The binder covers a largely helical surface of the protein-export protein SecB from Erythrobacter litoralis, where methionine and leucine side chains lie among glutamines and charged residues.

Target sequence: MADEGDVLTDLDMDPAAGGNGADNRPTAGFITQYIKDMSVENPNAPGVYQWQEQPQIDLQFNIGANAVNEEVTEVELKINVEAKTDQGALYIIELVYAGLVGIRNLGDDQAHMFVYAEAPRILFPFARRVIADATRDLGFQPLMLDPIDFNGLYMQRLQQKAAEEAQGEGGETPAGDA

Starting binder, a three-helix miniprotein of 64 residues: NPAQEAFFRAALRLFKSFVKSGMLYLAYEVYKYIIEEAKGLDPEVQRMIEEMKRVYERELRKYF

The two are predicted to dock like this:
Amino acid sequence: MADEGDVLTDLDMDPAAGGNGADNRPTAGFITQYIKDMSVENPNAPGVYQWQEQPQIDLQFNIGANAVNEEVTEVELKINVEAKTDQGALYIIELVYAGLVGIRNLGDDQAHMFVYAEAPRILFPFARRVIADATRDLGFQPLMLDPIDFNGLYMQRLQQKAAEEAQGEGGETPAGDA
Amino acid sequence: NPAQEAFFRAALRLFKSFVKSGMLYLAYEVYKYIIEEAKGLDPEVQRMIEEMKRVYERELRKYF
Repeated sequence: MADEGDVLTDLDMDPAAGGNGADNRPTAGFITQYIKDMSVENPNAPGVYQWQEQPQIDLQFNIGANAVNEEVTEVELKINVEAKTDQGALYIIELVYAGLVGIRNLGDDQAHMFVYAEAPRILFPFARRVIADATRDLGFQPLMLDPIDFNGLYMQRLQQKAAEEAQGEGGETPAGDA
Repeated sequence: NPAQEAFFRAALRLFKSFVKSGMLYLAYEVYKYIIEEAKGLDPEVQRMIEEMKRVYERELRKYF
């Protein structure tokens, strides 16, 4: 019978659970999260509440990261929303929803994916709620942002970067619009 | 196909790292992407991925 361990001779599947004296254990997780910055504008109130057109929603997001120290990074999920018609904007919201992630004993590529994919995925439902509450408080139907596959987008960008490097072009870390 | 091979080697390295680190949800996200993108690709690359598929599915069953 095939021994699955033997077919992957380079894969170190030995348990890392043999930890002993030093704390080498890989960890990654959130310490805290918060609204870092938020701007909410209702530029055409009160006349806007008589407008009849269905608004177009323009959504953009970016992911930022700021090193705090050797083990802690602030991850920023930046979301910009504009609802507009031919008559003008219903509202403009600019949100920076952030969190502190602690990362220990991860390789650079693992840490990068945690920061630019997994951490945004964890932050997003909270940012979605902040935006829904804000739009309701502006006097409009609450806006519930659609789910975003941050991990899939990260992998797609990694694939795109490999293709660009094969053509002699460098790429940047993933950031996407929803 | 150099671009495909570079991507799959990077993704496999990342996958192995997450499995070794015990970060199995992220390993799964990488694995899921690799399997979907491997459809109809270079047989040598697809063979490498199919071999890792059995290993990952064995580890995954411990939790799901």

Every complex here is modeled, and every binding outcome is a prediction drawn from those models rather than a measurement. Each mutant is compared with the reference, the best design so far, and only improvements are carried forward.

## Mutant 1

What does M23F/E57D do?

Prediction: The pair is predicted to be tolerated. In the binder's loop, Phe23 keeps methionine's contact with target Leu106 but trades Phe114 for Pro26, Thr27 and Ala28. Binder position 57 makes no lasting contact either way.

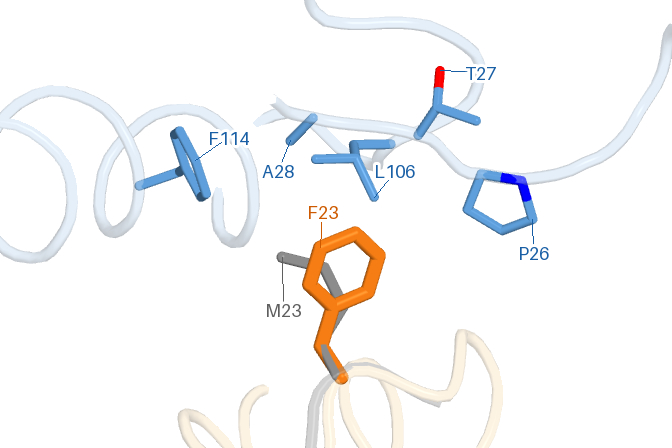
M23F, with the old side chain gray, the new one orange, and target Pro26, Thr27, Ala28, Leu106 and Phe114 blue. Here and below, any dashes link polar atoms that lie close in one sampled model; a bond that most other predictions lack is treated as absent in the text.

## Mutant 2

How does M23F/E37Q fare?

Prediction: Predicted affinity is about unchanged. Binder Phe23 makes the same trade. On helix 2, Gln37 preserves glutamate's hydrogen bond to target Gln159, which apparently needs no charge.

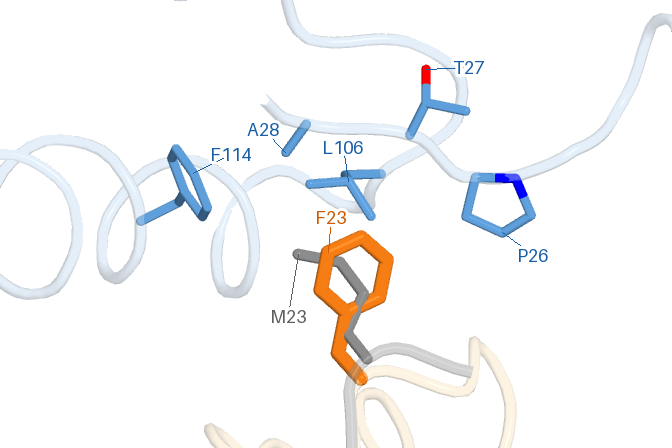
M23F beside target Pro26, Thr27, Ala28, Leu106 and Phe114.

## Mutant 3

What follows from K16V/E59M?

Prediction: Binding is about as likely, by the model. On helix 1, Val16 touches target Leu11 as lysine did. On helix 3, Met59 newly reaches target Met13, without net benefit.

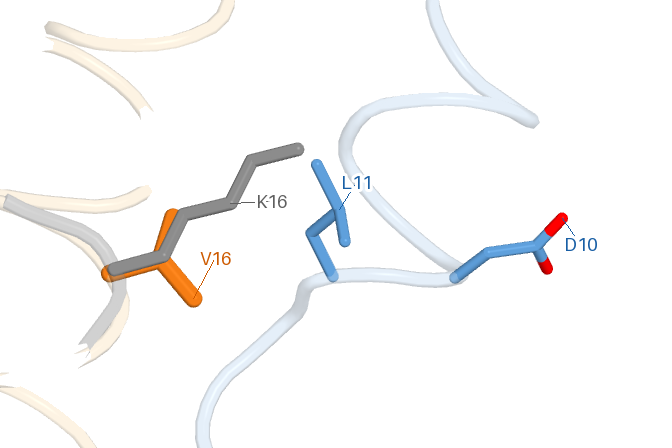
K16V near target Asp10 and Leu11.

## Mutant 4

How does S21D/E29Q compare?

Prediction: Expected affinity holds steady. Binder Asp21 retains serine's hydrogen bond to target Gln110. Binder Gln29 removes a negative charge near target Asp149, but the pose shifts and binder Glu37 loses its hydrogen bond.

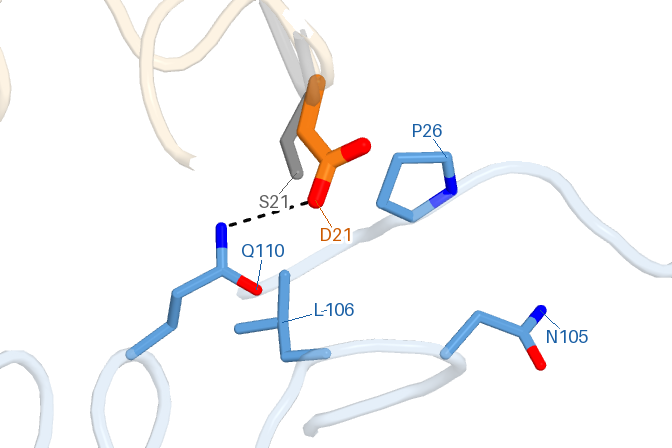
S21D with target Pro26, Asn105, Leu106 and Gln110.

## Mutant 5

What is the effect of E29N/R58K?

Prediction: Predicted affinity increases, and this becomes the reference. On helix 2, Asn29 still lies against target Asn151, without glutamate's charge near target Asp149. Binder Lys58 loses arginine's glancing contact with target Gly5. Relieving repulsion may help, although mutant 4 did so without gain, and neither mutation is tested alone.

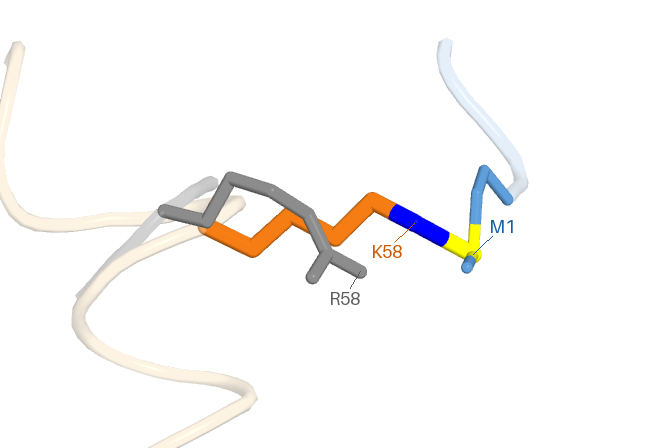
R58K near target Met1, with the old binder superimposed on the new pose.

## Mutant 6

What happens with F18Y/Y33M?

Prediction: The pair is predicted to diminish binding. Binder Tyr18 gains a hydrogen bond to the backbone of target Gln110 but leaves Met113. Binder Met33 stays on target Met155 but lacks tyrosine's hydrogen bond to Gln159. Either loss could matter.

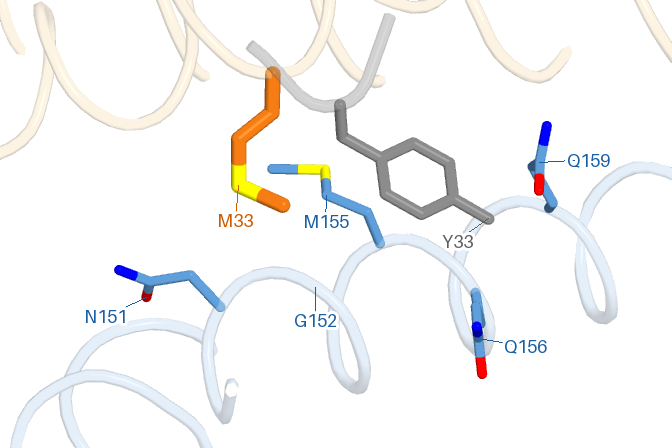
Y33M among target Asn151, Gly152, Met155, Gln156 and Gln159.

## Mutant 7

How does V30I/V45A affect binding?

Prediction: This mutant is less likely to bind, by the model. Binder Ile30 meets target Met113 and Met155 just as valine did, and binder position 45 stays off the interface. The pose shifts, but the contacts offer no clear explanation.

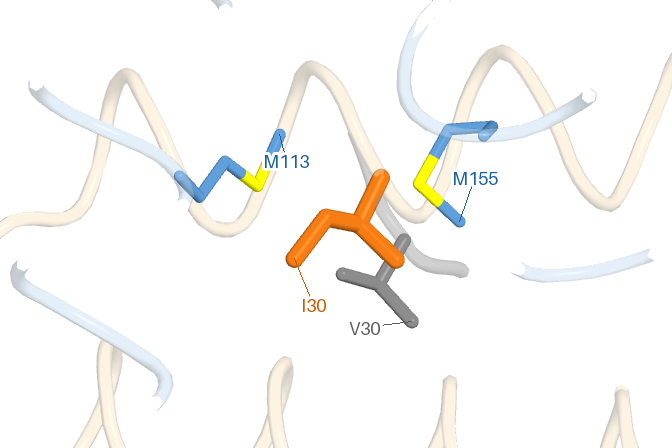
V30I against target Met113 and Met155.

## Mutant 8

What does S21D/Y25E/V55E do?

Prediction: Predicted affinity decreases. On helix 2, Tyr25 rested against target Glu118 and Arg121; glutamate forms a salt bridge with the arginine but sits near the like-charged Glu118, a plausible cost. Binder Asp21 keeps serine's contacts, and Glu55 has no steady partner.

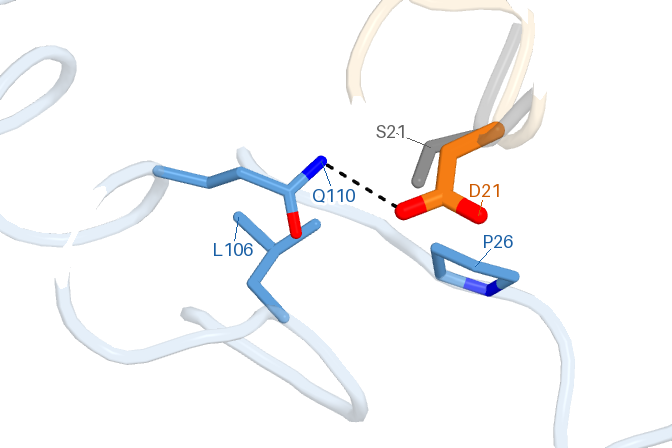
S21D beside target Pro26, Leu106 and Gln110.

## Mutant 9

How does A10Y/V30I fare?

Prediction: The pair is expected to enhance affinity and joins the reference. On helix 1, where alanine made no stable contact, Tyr10 hydrogen-bonds to target Asp109 and touches Leu158. Binder Ile30 keeps both methionine contacts. Tyrosine's reach seems the likelier contributor, though it is not tested alone.

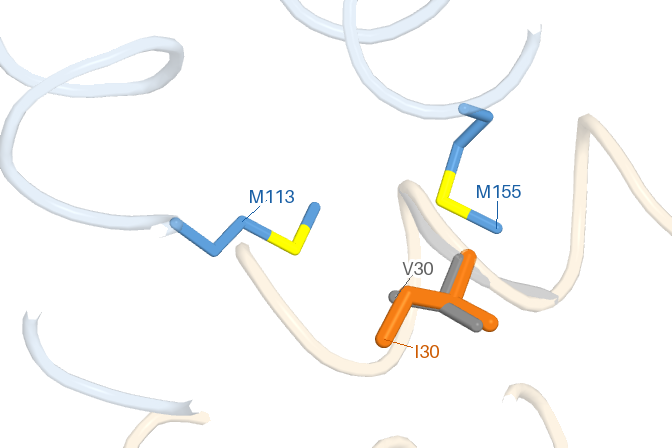
V30I with target Met113 and Met155, the old binder overlaid on the new pose.

## Mutant 10

What follows from A3F/F7V/E37L?

Prediction: The combination is predicted to be severely damaging. On helix 1, Val7 loses phenylalanine's contact with target Met155, while Phe3 settles against target Ala162, Ala163 and Ala166. Binder Leu37 leans on target Gln159. Losing the ring at position 7 may leave a hydrophobic patch poorly covered, but any of the three could contribute.

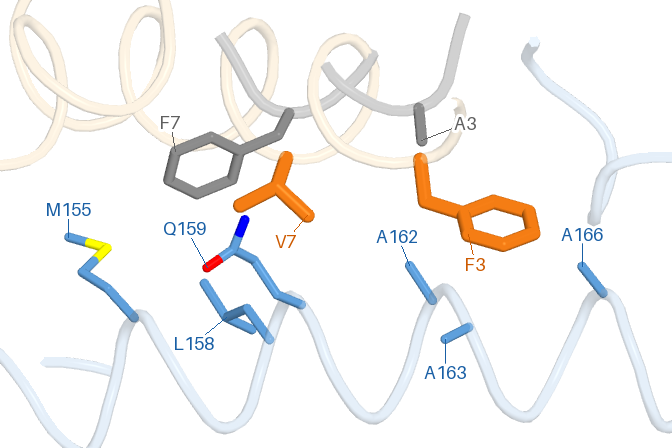
F7V and A3F with target Met155, Leu158, Gln159, Ala162, Ala163 and Ala166.

## Mutant 11

How does P2K/A6L/M23F compare?

Prediction: Modeled affinity barely moves. On helix 1, Lys2 and Leu6 newly reach target Ala166 and Ala162, respectively, and binder Phe23 adds target Pro26. Binder Tyr10 switches its hydrogen bond from target Asp109 to Glu165.

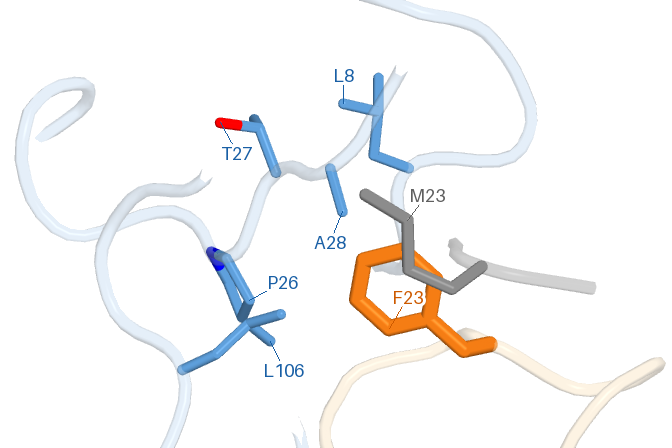
M23F among target Leu8, Pro26, Thr27, Ala28 and Leu106.

## Mutant 12

What is the effect of Y10E/K20E?

Prediction: The mutations are predicted to be tolerated. Binder Glu10 gives up tyrosine's contacts and brings a like charge near target Asp109, while binder Glu20 only grazes target Leu11. The contacts do not explain the lack of a penalty, which cautions against crediting Tyr10 alone for mutant 9.

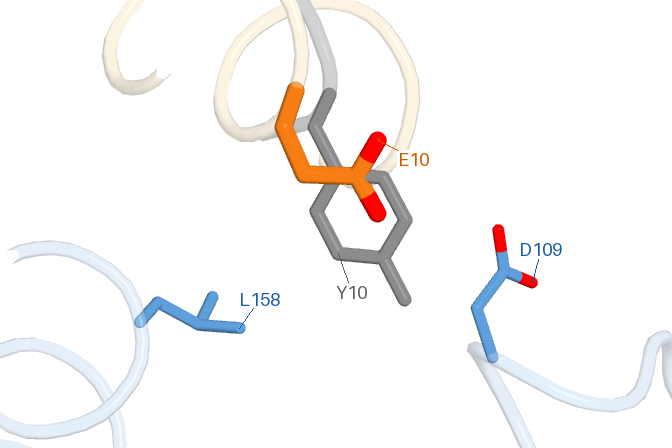
Y10E near target Asp109 and Leu158.

## Mutant 13

What happens with A6L/R13K?

Prediction: Binding is about equally likely, by the model. Binder Leu6 again reaches target Ala162, and binder Tyr10 again exchanges target Asp109 for Glu165. On the same helix, Lys13 merely brushes target Asp109.

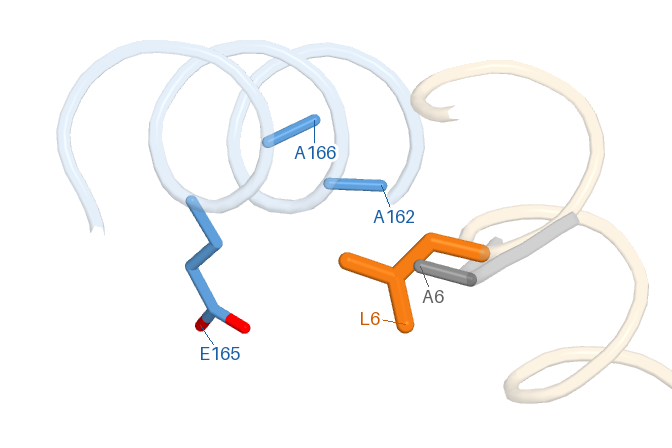
A6L beside target Ala162, Glu165 and Ala166.

## Mutant 14

How does Y10N/N29H/Y33H affect binding?

Prediction: The trio is expected to reduce affinity. Binder Asn10 loses tyrosine's contacts, and His33 retains only target Met155, dropping the hydrogen bond to Gln159. Binder His29 gains a hydrogen bond to target Asn151, apparently too little to compensate.

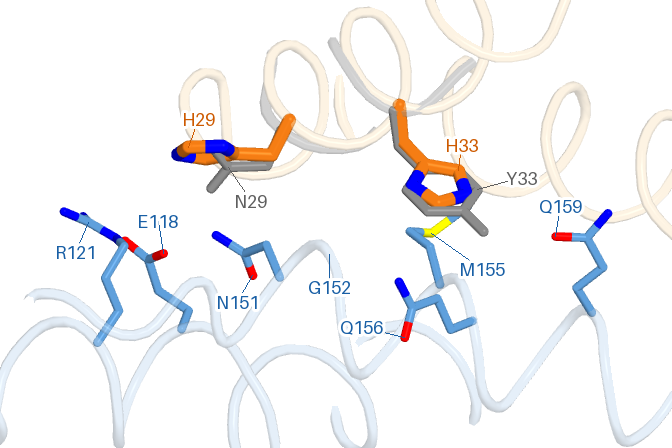
Y33H and N29H with target Glu118, Arg121, Asn151, Met155 and Gln159.

## Mutant 15

What does A6L/N29Q/I34A do?

Prediction: The trio is predicted to boost binding and is carried forward. Binder Leu6 now lies against target Ala162 and Glu165, and binder Tyr10 bonds to that glutamate. Binder Gln29 stays on target Asn151, while position 34 in helix 2 remains off the interface. A6L brought no gain in earlier combinations, so the other mutations may contribute in ways the contacts do not show.

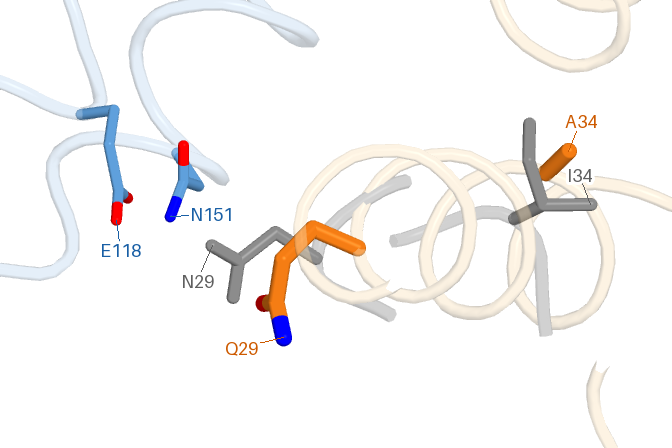
N29Q and I34A with target Glu118 and Asn151.

## Mutant 16

How does I49V/K62P fare?

Prediction: Predicted affinity stays level. Neither helix 3 position holds the target before or after. Proline can break a helix, but perhaps costs little so near the chain's end.

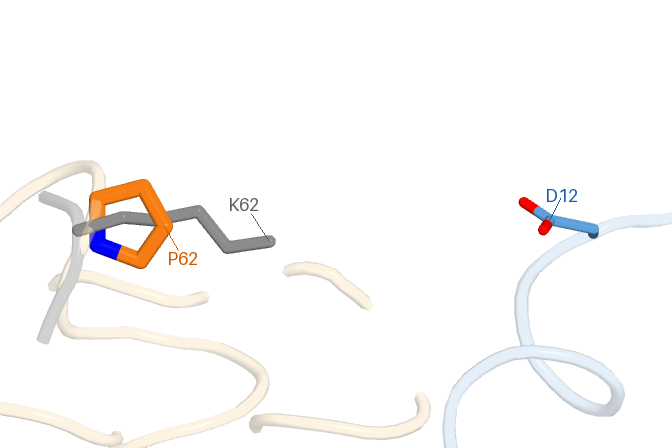
K62P with target Asp12.

## Mutant 17

What follows from K20E/S21G?

Prediction: Little change in affinity is expected. Binder Glu20 loses lysine's contact with target Val7, and binder Gly21 loses serine's hydrogen bond to target Gln110, suggesting that both interactions are dispensable.

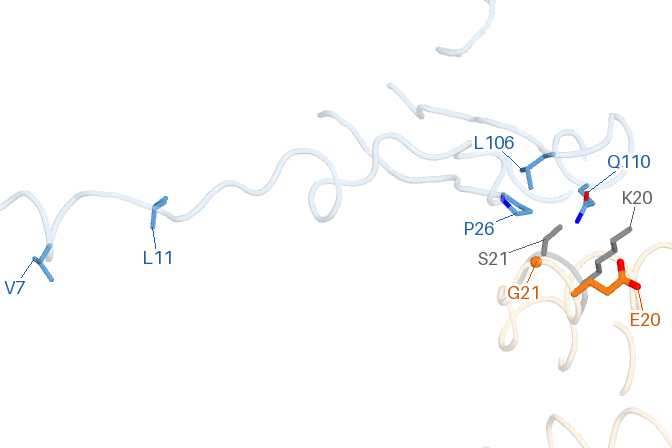
S21G and K20E with target Val7, Leu11, Pro26, Leu106 and Gln110.

## The resulting design

Mutant 15 is the best overall. It differs from the start by A6L/A10Y/E29Q/V30I/I34A/R58K and is far more likely to bind, by the model.

Final sequence: NPAQELFFRYALRLFKSFVKSGMLYLAYQIYKYAIEEAKGLDPEVQRMIEEMKRVYEKELRKYF

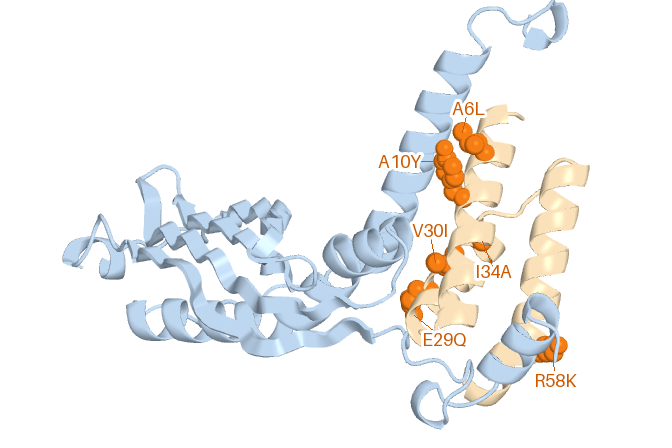
The final complex, with the target pale blue, the binder pale orange and side chains that differ from the start as orange spheres.

## What this target wants

The predictions favor an interface carried by binder helices 1 and 2, though mutations always come in groups, so individual roles are inferred. Large hydrophobic side chains at binder Phe7, Phe18 and Ile30 cover target Met113, Met155 and Leu158, while binder Leu14 and Ser17 meet target Gln110. Tyrosine suits binder position 33, combining packing with a hydrogen bond to target Gln159, and position 25, against target Glu118 and Arg121.

The favored designs also have a neutral amide at binder position 29, beside target Asn151. Binder Leu6 and Tyr10 extend coverage to target Ala162 and Glu165, although neither is shown to be essential. Binder positions 16, 20, 21 and 23 appear permissive.

The predictions disfavor combinations that shrink binder Phe7, replace Tyr33, or put an acid at position 25 beside target Glu118.